The target is a TetR family transcriptional regulator from Mycobacteriales. Its site is an extended, mostly helical surface, where aliphatic and aromatic side chains lie among charged and polar ones.

Target sequence: MTSALVTSTDAPETDDSVRARILDAALVQFEKVGVKKTTIEDIARQAGVDRVTVYRRVGSRDDVVAAVYDREVARVLAELAVIPARHDNLADLVADIFVTVITRWRNHPLATRMLTLEPERVLPRLTTDGAPTFAMAIAVTEAVFAQAIRDGLLPETPDIQARAEIVCRIVHSSILTRTGLIPLETDEELSAFARTYLMPIINP

The starting design was a three-helix minibinder of 76 residues: GLTPRENRYNAALYMAMLSEMAALYVALMDDDDDIGNDEKTTRLTKEFFRKNIRFVRDNGMMMPETADDLLEVVDR

This is the structural model for those sequences.
């Protein structure tokens, strides 16, 4: 009896379980002291493994950072992916996605914490040095709108690129500067904003 | 699976959200010496969009034809 329970609880941890523990430990350290100050030794100590295990299961420090971030982005994408099935009209869909995007960013411990701990690292990439990243977002957003127009889901317009850019700018501005004259704090307020201001841009 | 309507609208808002996530990715993968390096920023941005478009395609979160068209845009 006791031996079976000990054997069951003492079974070797799977590769996926060890990797997850390392990534969880890294996220804890990133939230606590920032990415720049976190070392492999800090991650190993937090995870309860040695440094060799971190290198073997995940890789270098940069590999750990990338793996943690990739996992967090995947979680947000999966949450967004279930939204369309809940709605039968564009306005409800756009509003729900906008609310989710804004609130996930605001409540994301890595994104908001890095802005607090390492603003000199993060802010330039969102602002002064963000042009290549923003241009890509506009280009892929425009491509999606163009597909929707071809499918008859949106009316054809001569200014589709400008509309795609305006959508990206509104999301970007709402994320970077939370407070303004339009109420954007509650889910209801964000939903009302999307319905009133984003919808006419997406579907004029 | 996704309907065409679900696919188009979901894809648009994925792409709008990915801008800020891509900027954070660049910040995490780059270093202070690379601020203002548009070539490296572009390379890391493409890497980020490519891997996440592939992720949503491969997990049934976006229709493959839509994802493949977006990957072509990313690689231009």
């Amino acid at each position: 009896m006791t031996s079976a329970l000990v054997t069951s609880t003492d079974a070797p941890e799977t590769d996926d379980s060890v990797r997850a523990r390392i990534l969880d430990a890294a996220l804890v350290q990133f939230e606590k002291v920032g990415v720049k100050k976190t070392t492999i030794e800090d991650i190993a100590r937090q995870a309860g493994v040695d440094r060799v295990t971190v290198y073997r299961r995940v890789g270098s420090r940069d590999d750990v950072v990338a793996a943690v971030y990739d996992r967090e982005v995947a979680r947000v994408l999966a949450e967004l992916a279930v939204i369309p099935a809940r709605h039968d009209n564009l306005a409800d869909l756009v509003a729900d996605i906008f609310v989710t995007v804004i609130t996930r960013w605001r409540n994301h411990p890595l994104a908001t914490r890095m802005l607090t701990l390492e603003p000199e690292r993060v802010l330039p990439r969102l602002t002064t040095d963000g042009a290549p990243t923003f241009a890509m977002a506009i280009a892929v957003t425009e491509a999606v709108f163009a597909q929707a127009i071809r499918d008859g889901l949106l009316p054809e317009t001569p200014d589709i690129q400008a509309r795609a850019e305006i959508v990206c700018r509104i999301v970007h501005s709402s994320i970077l500067t939370r407070t303004g004259l339009i109420p954007l704090e509650t889910d209801e307020e964000l939903s009302a904003f999307a319905r009133t201001y984003l919808m006419p841009i997406i579907n004029p | 699976g996704l309907t065409p309507r679900e696919n188009r609208y979901n894809a648009a808002l994925y792409m709008a959200m990915l801008s800020e996530m891509a900027a954070l990715y660049v910040a995490l993968m780059d270093d202070d010496d690379d601020i203002g390096n548009d070539e490296k920023t572009t390379r890391l941005t493409k890497e980020f969009f490519r891997k996440n478009i592939r992720f949503v395609r491969d997990n049934g979160m976006m229709m493959p034809e839509t994802a493949d068209d977006l990957l072509e845009v990313v690689d231009r």

Every structure and binding effect described here was predicted by computation rather than measured. Each candidate carried two replacements in the binder and was compared with the running best, initially the starting design.

The first candidate, L18E/L70A, had reduced predicted binding. In the binder's third helix, L70 had rested against target V140 and V144, whereas alanine only grazed V140. In the first helix, L18E put a carboxylate near target V101. Either lost nonpolar cover or a poorly accommodated charge could have been responsible, and neither replacement was kept.

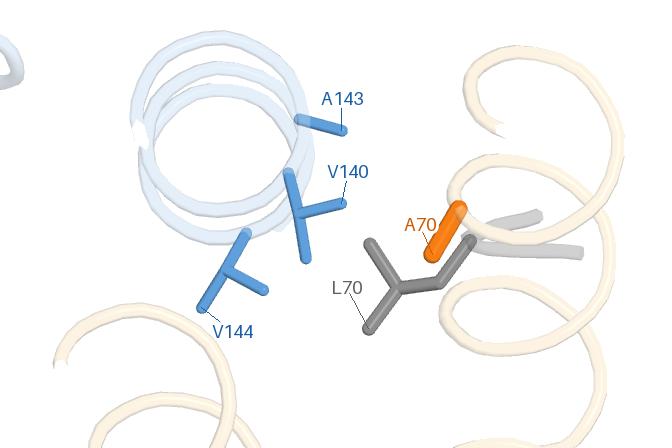
L70A beside target V140, A143 and V144, with the old side chain gray, the new one orange and target residues blue. In every panel, a dashed line is a polar contact in that particular model; the text counts only contacts that most of the models share.

Predicted binding was reduced with E20D/L28R. Aspartate preserved the contacts of binder E20, including the hydrogen bond to target H172. Near the end of the first helix, arginine gave up leucine's contacts with target V35 and Y69 and a backbone hydrogen bond to R121. This made L28R the likelier cause, and the starting design stayed.

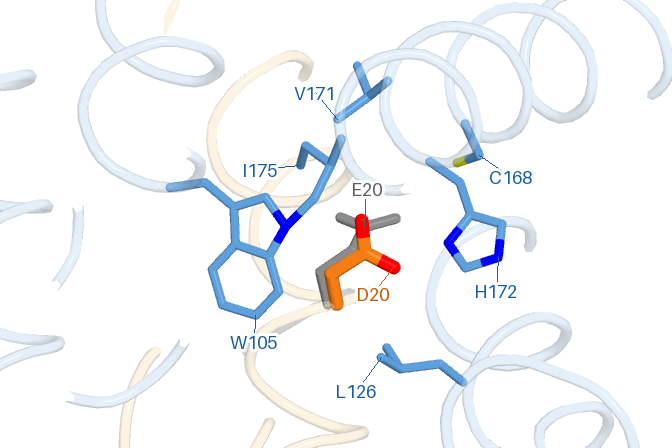
E20D among target W105, L126, H172 and I175.

N10L/L70D greatly reduced predicted binding and was discarded. Position 10, in the first helix, exchanged target P84 for L90, L93 and L154, seemingly suitable company for leucine. Aspartate at binder position 70, however, lost the packing against target V140 and V144. A charge beside that nonpolar patch was a plausible liability, though it was not tested alone.

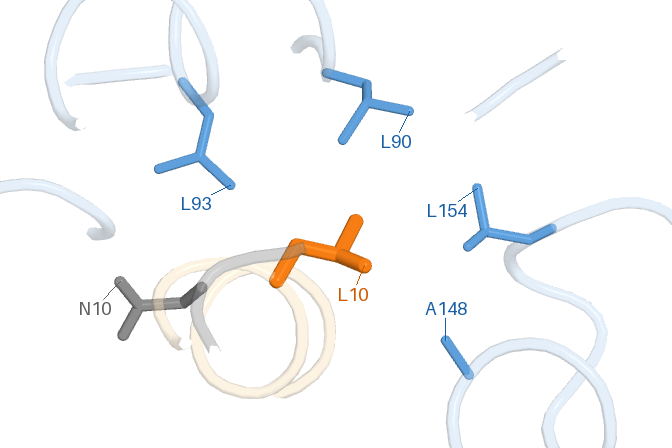
N10L near target L90, L93 and L154, with the old binder laid onto the new pose.

With A16Y/F55Q, predicted binding improved. Alanine in the first helix had scarcely reached the target, while tyrosine extended to its I97, T141 and V167. In the second helix, glutamine loosened the contact with target A74. Filling space at position 16 offered one explanation, but the two effects could not be separated. This candidate became the running best.

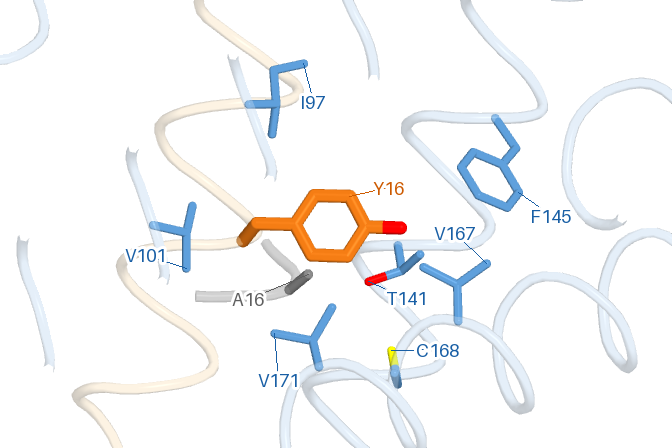
A16Y among target I97, T141 and V167.

S19G/F48M brought a large reduction in predicted binding and was dropped. Binder S19 had touched target A137, and F48, in the second helix, had spanned target Y69 and V73. Glycine lost the former contact, methionine retained only Y69, and the binder shifted on the site. Glycine's flexibility may also have destabilized the first helix.

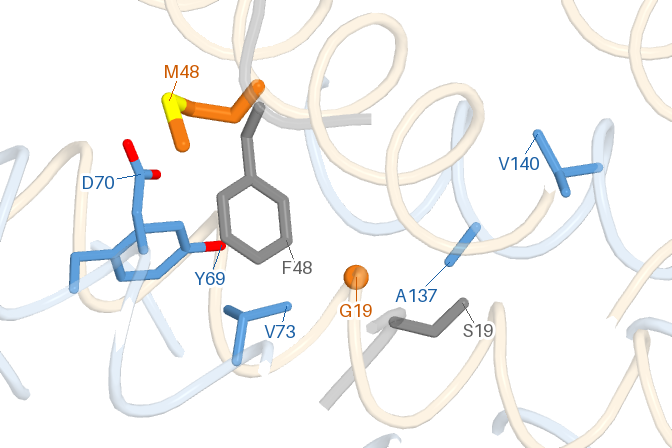
S19G and F48M with target Y69, V73 and A137.

The next candidate, A23F/D30S, improved predicted binding. Alanine in the first helix had met only target L126, while phenylalanine also reached T133, F134 and H172. In the following loop, serine surrendered a salt bridge to target R125 but kept the backbone hydrogen bond to R121. Broader burial of an aromatic ring probably helped, although serine could have contributed. Both replacements were carried forward.

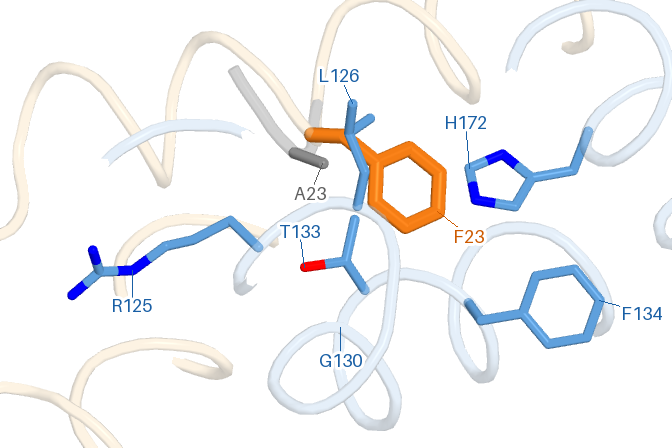
A23F among target L126, T133, F134 and H172.

F23Y/D69Y left predicted binding essentially unchanged. Tyrosine at binder position 23 kept most of phenylalanine's neighbors but lost target F134, while the new tyrosine in the third helix met target A143. The added hydroxyl and extra ring gave no net benefit, so the running best stood.

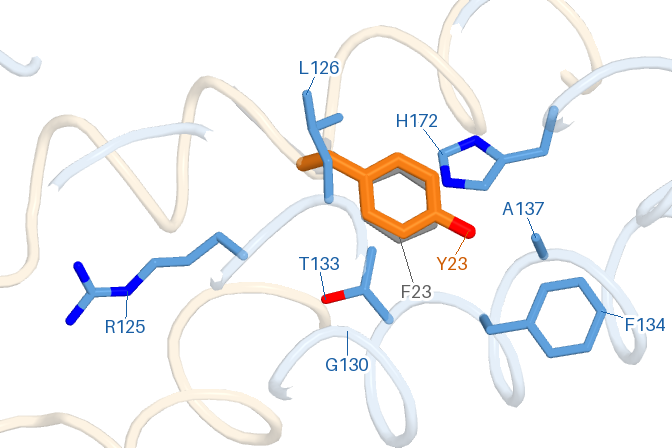
F23Y beside target L126, T133, F134 and H172.

For E20A/L70M, predicted binding was about the same. Alanine removed the hydrogen bond to target H172 and most of the surrounding packing, while methionine reached target A143 and V144. Either the changes offset each other or the glutamate contributed less than its contacts suggested. Neither was retained.

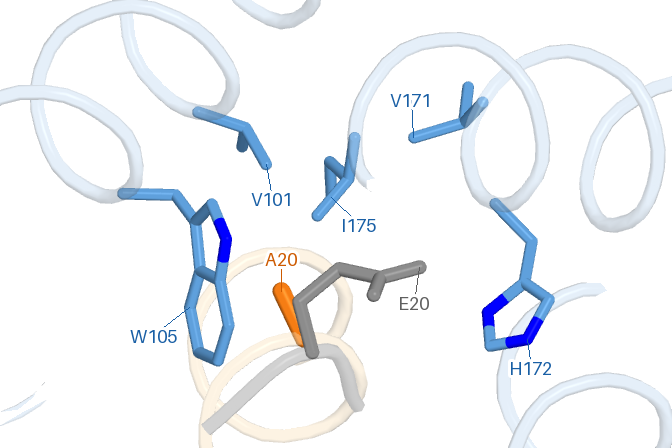
E20A near target W105, V171, H172 and I175.

Predicted binding also held steady with E20L/I35D, which was set aside. Leucine lay against target V101, W105, V171 and I175, perhaps substituting nonpolar contact for the hydrogen bond. In the binder's loop, D35 traded contact with target P124 for a salt bridge to R125, but approached the like charge of target D129.

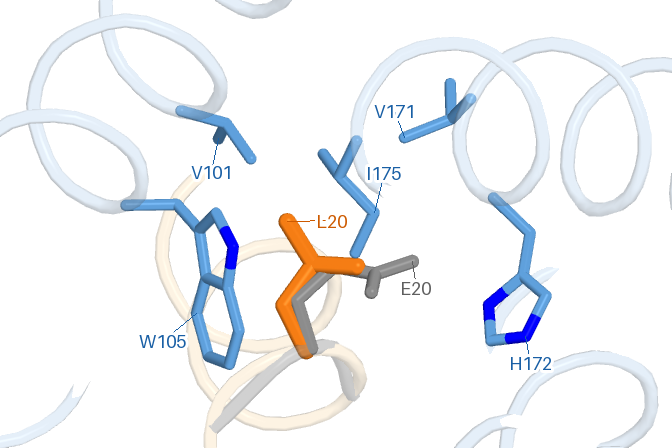
E20L among target V101, W105, V171 and I175.

E20I/L70F made no appreciable difference to predicted binding. Isoleucine met target V101, W105 and I175 without bonding to H172. Phenylalanine settled against target A143 and V144, where the running best's L70 had made only light contact with the helix. More nonpolar contact was evidently no guarantee of a gain, and the pair was not adopted.

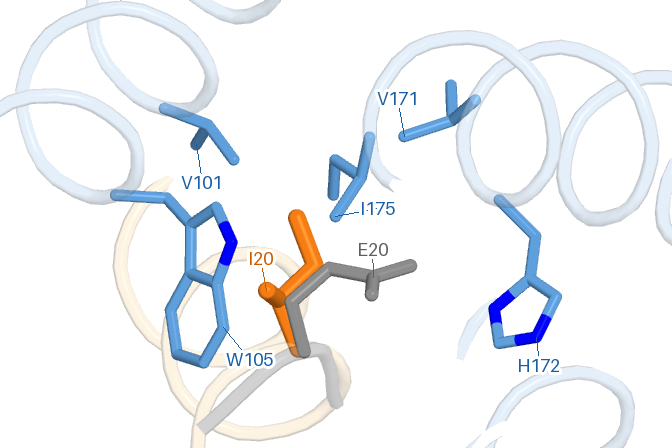
E20I with target V101, W105, H172 and I175.

R8F/Y16A gave improved predicted binding. Early in the first helix, arginine had formed a salt bridge with target D151. Phenylalanine instead nestled among target L93, V144, A148, L153 and L154, a hydrophobic cluster well suited to a ring, and binder E6 gained a salt bridge to target R86. Restoring alanine at position 16 relinquished the tyrosine's contacts, suggesting that these were modest in value or outweighed by the new packing. This became the running best.

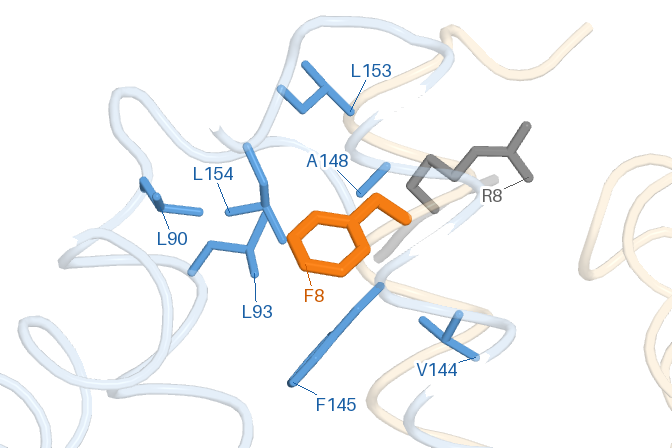
R8F among target L93, V144, A148, L153 and L154.

With L13K/I35E, predicted binding was effectively unchanged. Lysine in the first helix lost leucine's contacts with target I97 and T100, but stayed against L80 and hydrogen-bonded to its backbone. The loop glutamate left target P124 and came near the negative D129. The contacts did not readily explain this tolerance, and the running best remained.

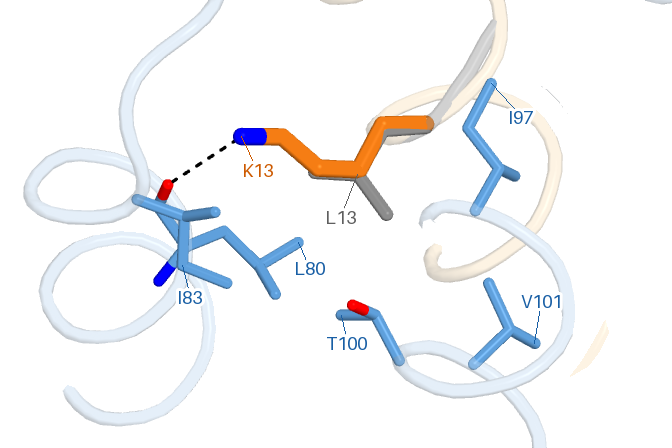
L13K beside target L80, I97 and T100.

D32A/F48Y likewise produced little change in predicted binding and was not kept. The binder's loop lost its salt bridge to target K36, and tyrosine only brushed target Y69 and V73, against which phenylalanine had packed. The salt bridge may have been worth little, as is common for ion pairs exposed to water.

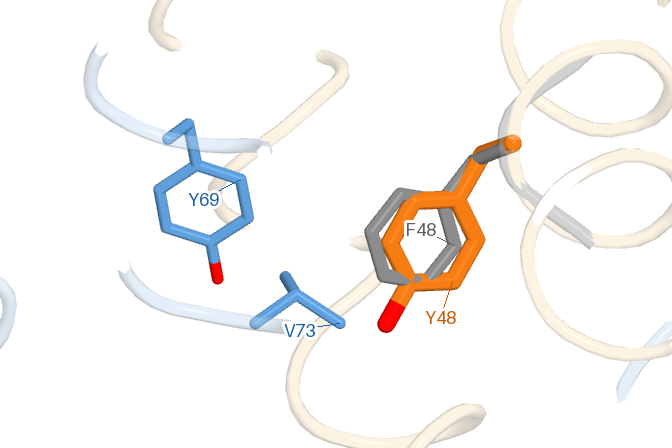
F48Y beside target Y69 and V73.

Predicted binding stayed level with L13V/T42I. The shorter valine kept target I97 and T100 but no longer reached L80, while isoleucine in the second helix made fuller contact with target P132. A small loss and a small gain may have balanced, and neither replacement went forward.

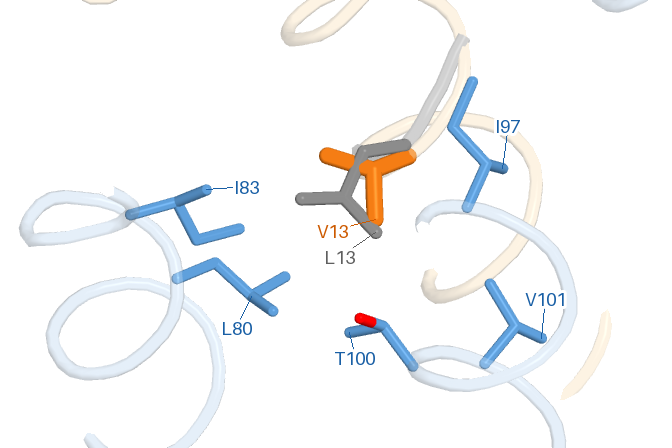
L13V near target L80, I97 and T100.

E20M/Y25W left predicted binding much as it was. Methionine lay against target W105 and I175 but lacked the hydrogen bond to H172. Further along the first helix, tryptophan kept tyrosine's contact with target Y69 and added A66. This extra surface did not displace the running best.

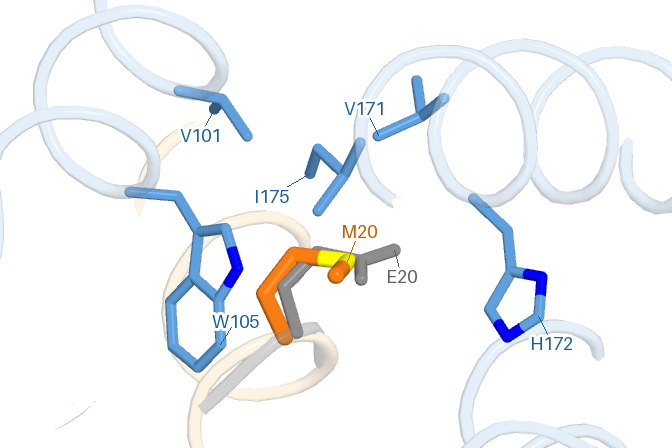
E20M among target W105, H172 and I175.

The best design overall was the R8F/Y16A candidate, which differed from the start by R8F/A23F/D30S/F55Q. Its predicted binding was greatly improved over the start, and its interface was modelled with confidence.

Final sequence: GLTPRENFYNAALYMAMLSEMAFLYVALMSDDDDIGNDEKTTRLTKEFFRKNIRQVRDNGMMMPETADDLLEVVDR

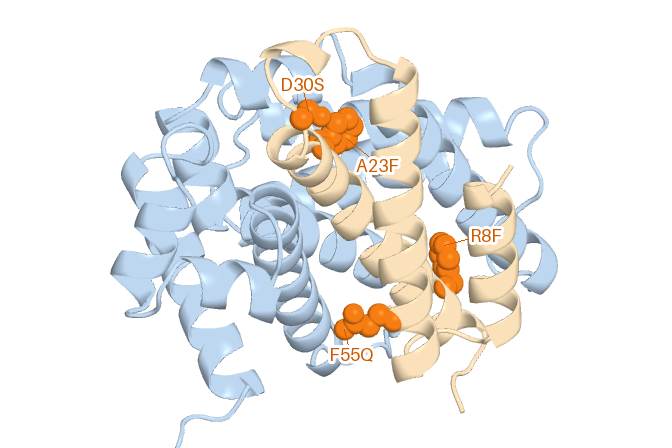
The final complex, with the target pale blue, the binder pale orange and the side chains of R8F/A23F/D30S/F55Q as orange spheres.

The predictions favored a binder whose long first helix presented a largely hydrophobic face, with phenylalanine at position 8 against the target cluster around L93 and L153, and another at position 23 against target L126, F134 and H172. Each ring arrived with a second replacement, so its individual worth remained an inference. Binder Y9, M17, M21 and L24 supplied further nonpolar contact, supported by F48 and F49 in the second helix. Position 16 did not need bulk once F8 was present, and position 20 accepted glutamate or several nonpolar side chains. The loop's salt bridges appeared dispensable.

The predictions also favored keeping a sizable nonpolar residue at binder position 70, whether leucine, methionine or phenylalanine. Within the limits of paired replacements, the things to avoid were alanine or aspartate there, charges in place of binder L18 or L28, and glycine within the first helix combined with loss of the ring at position 48.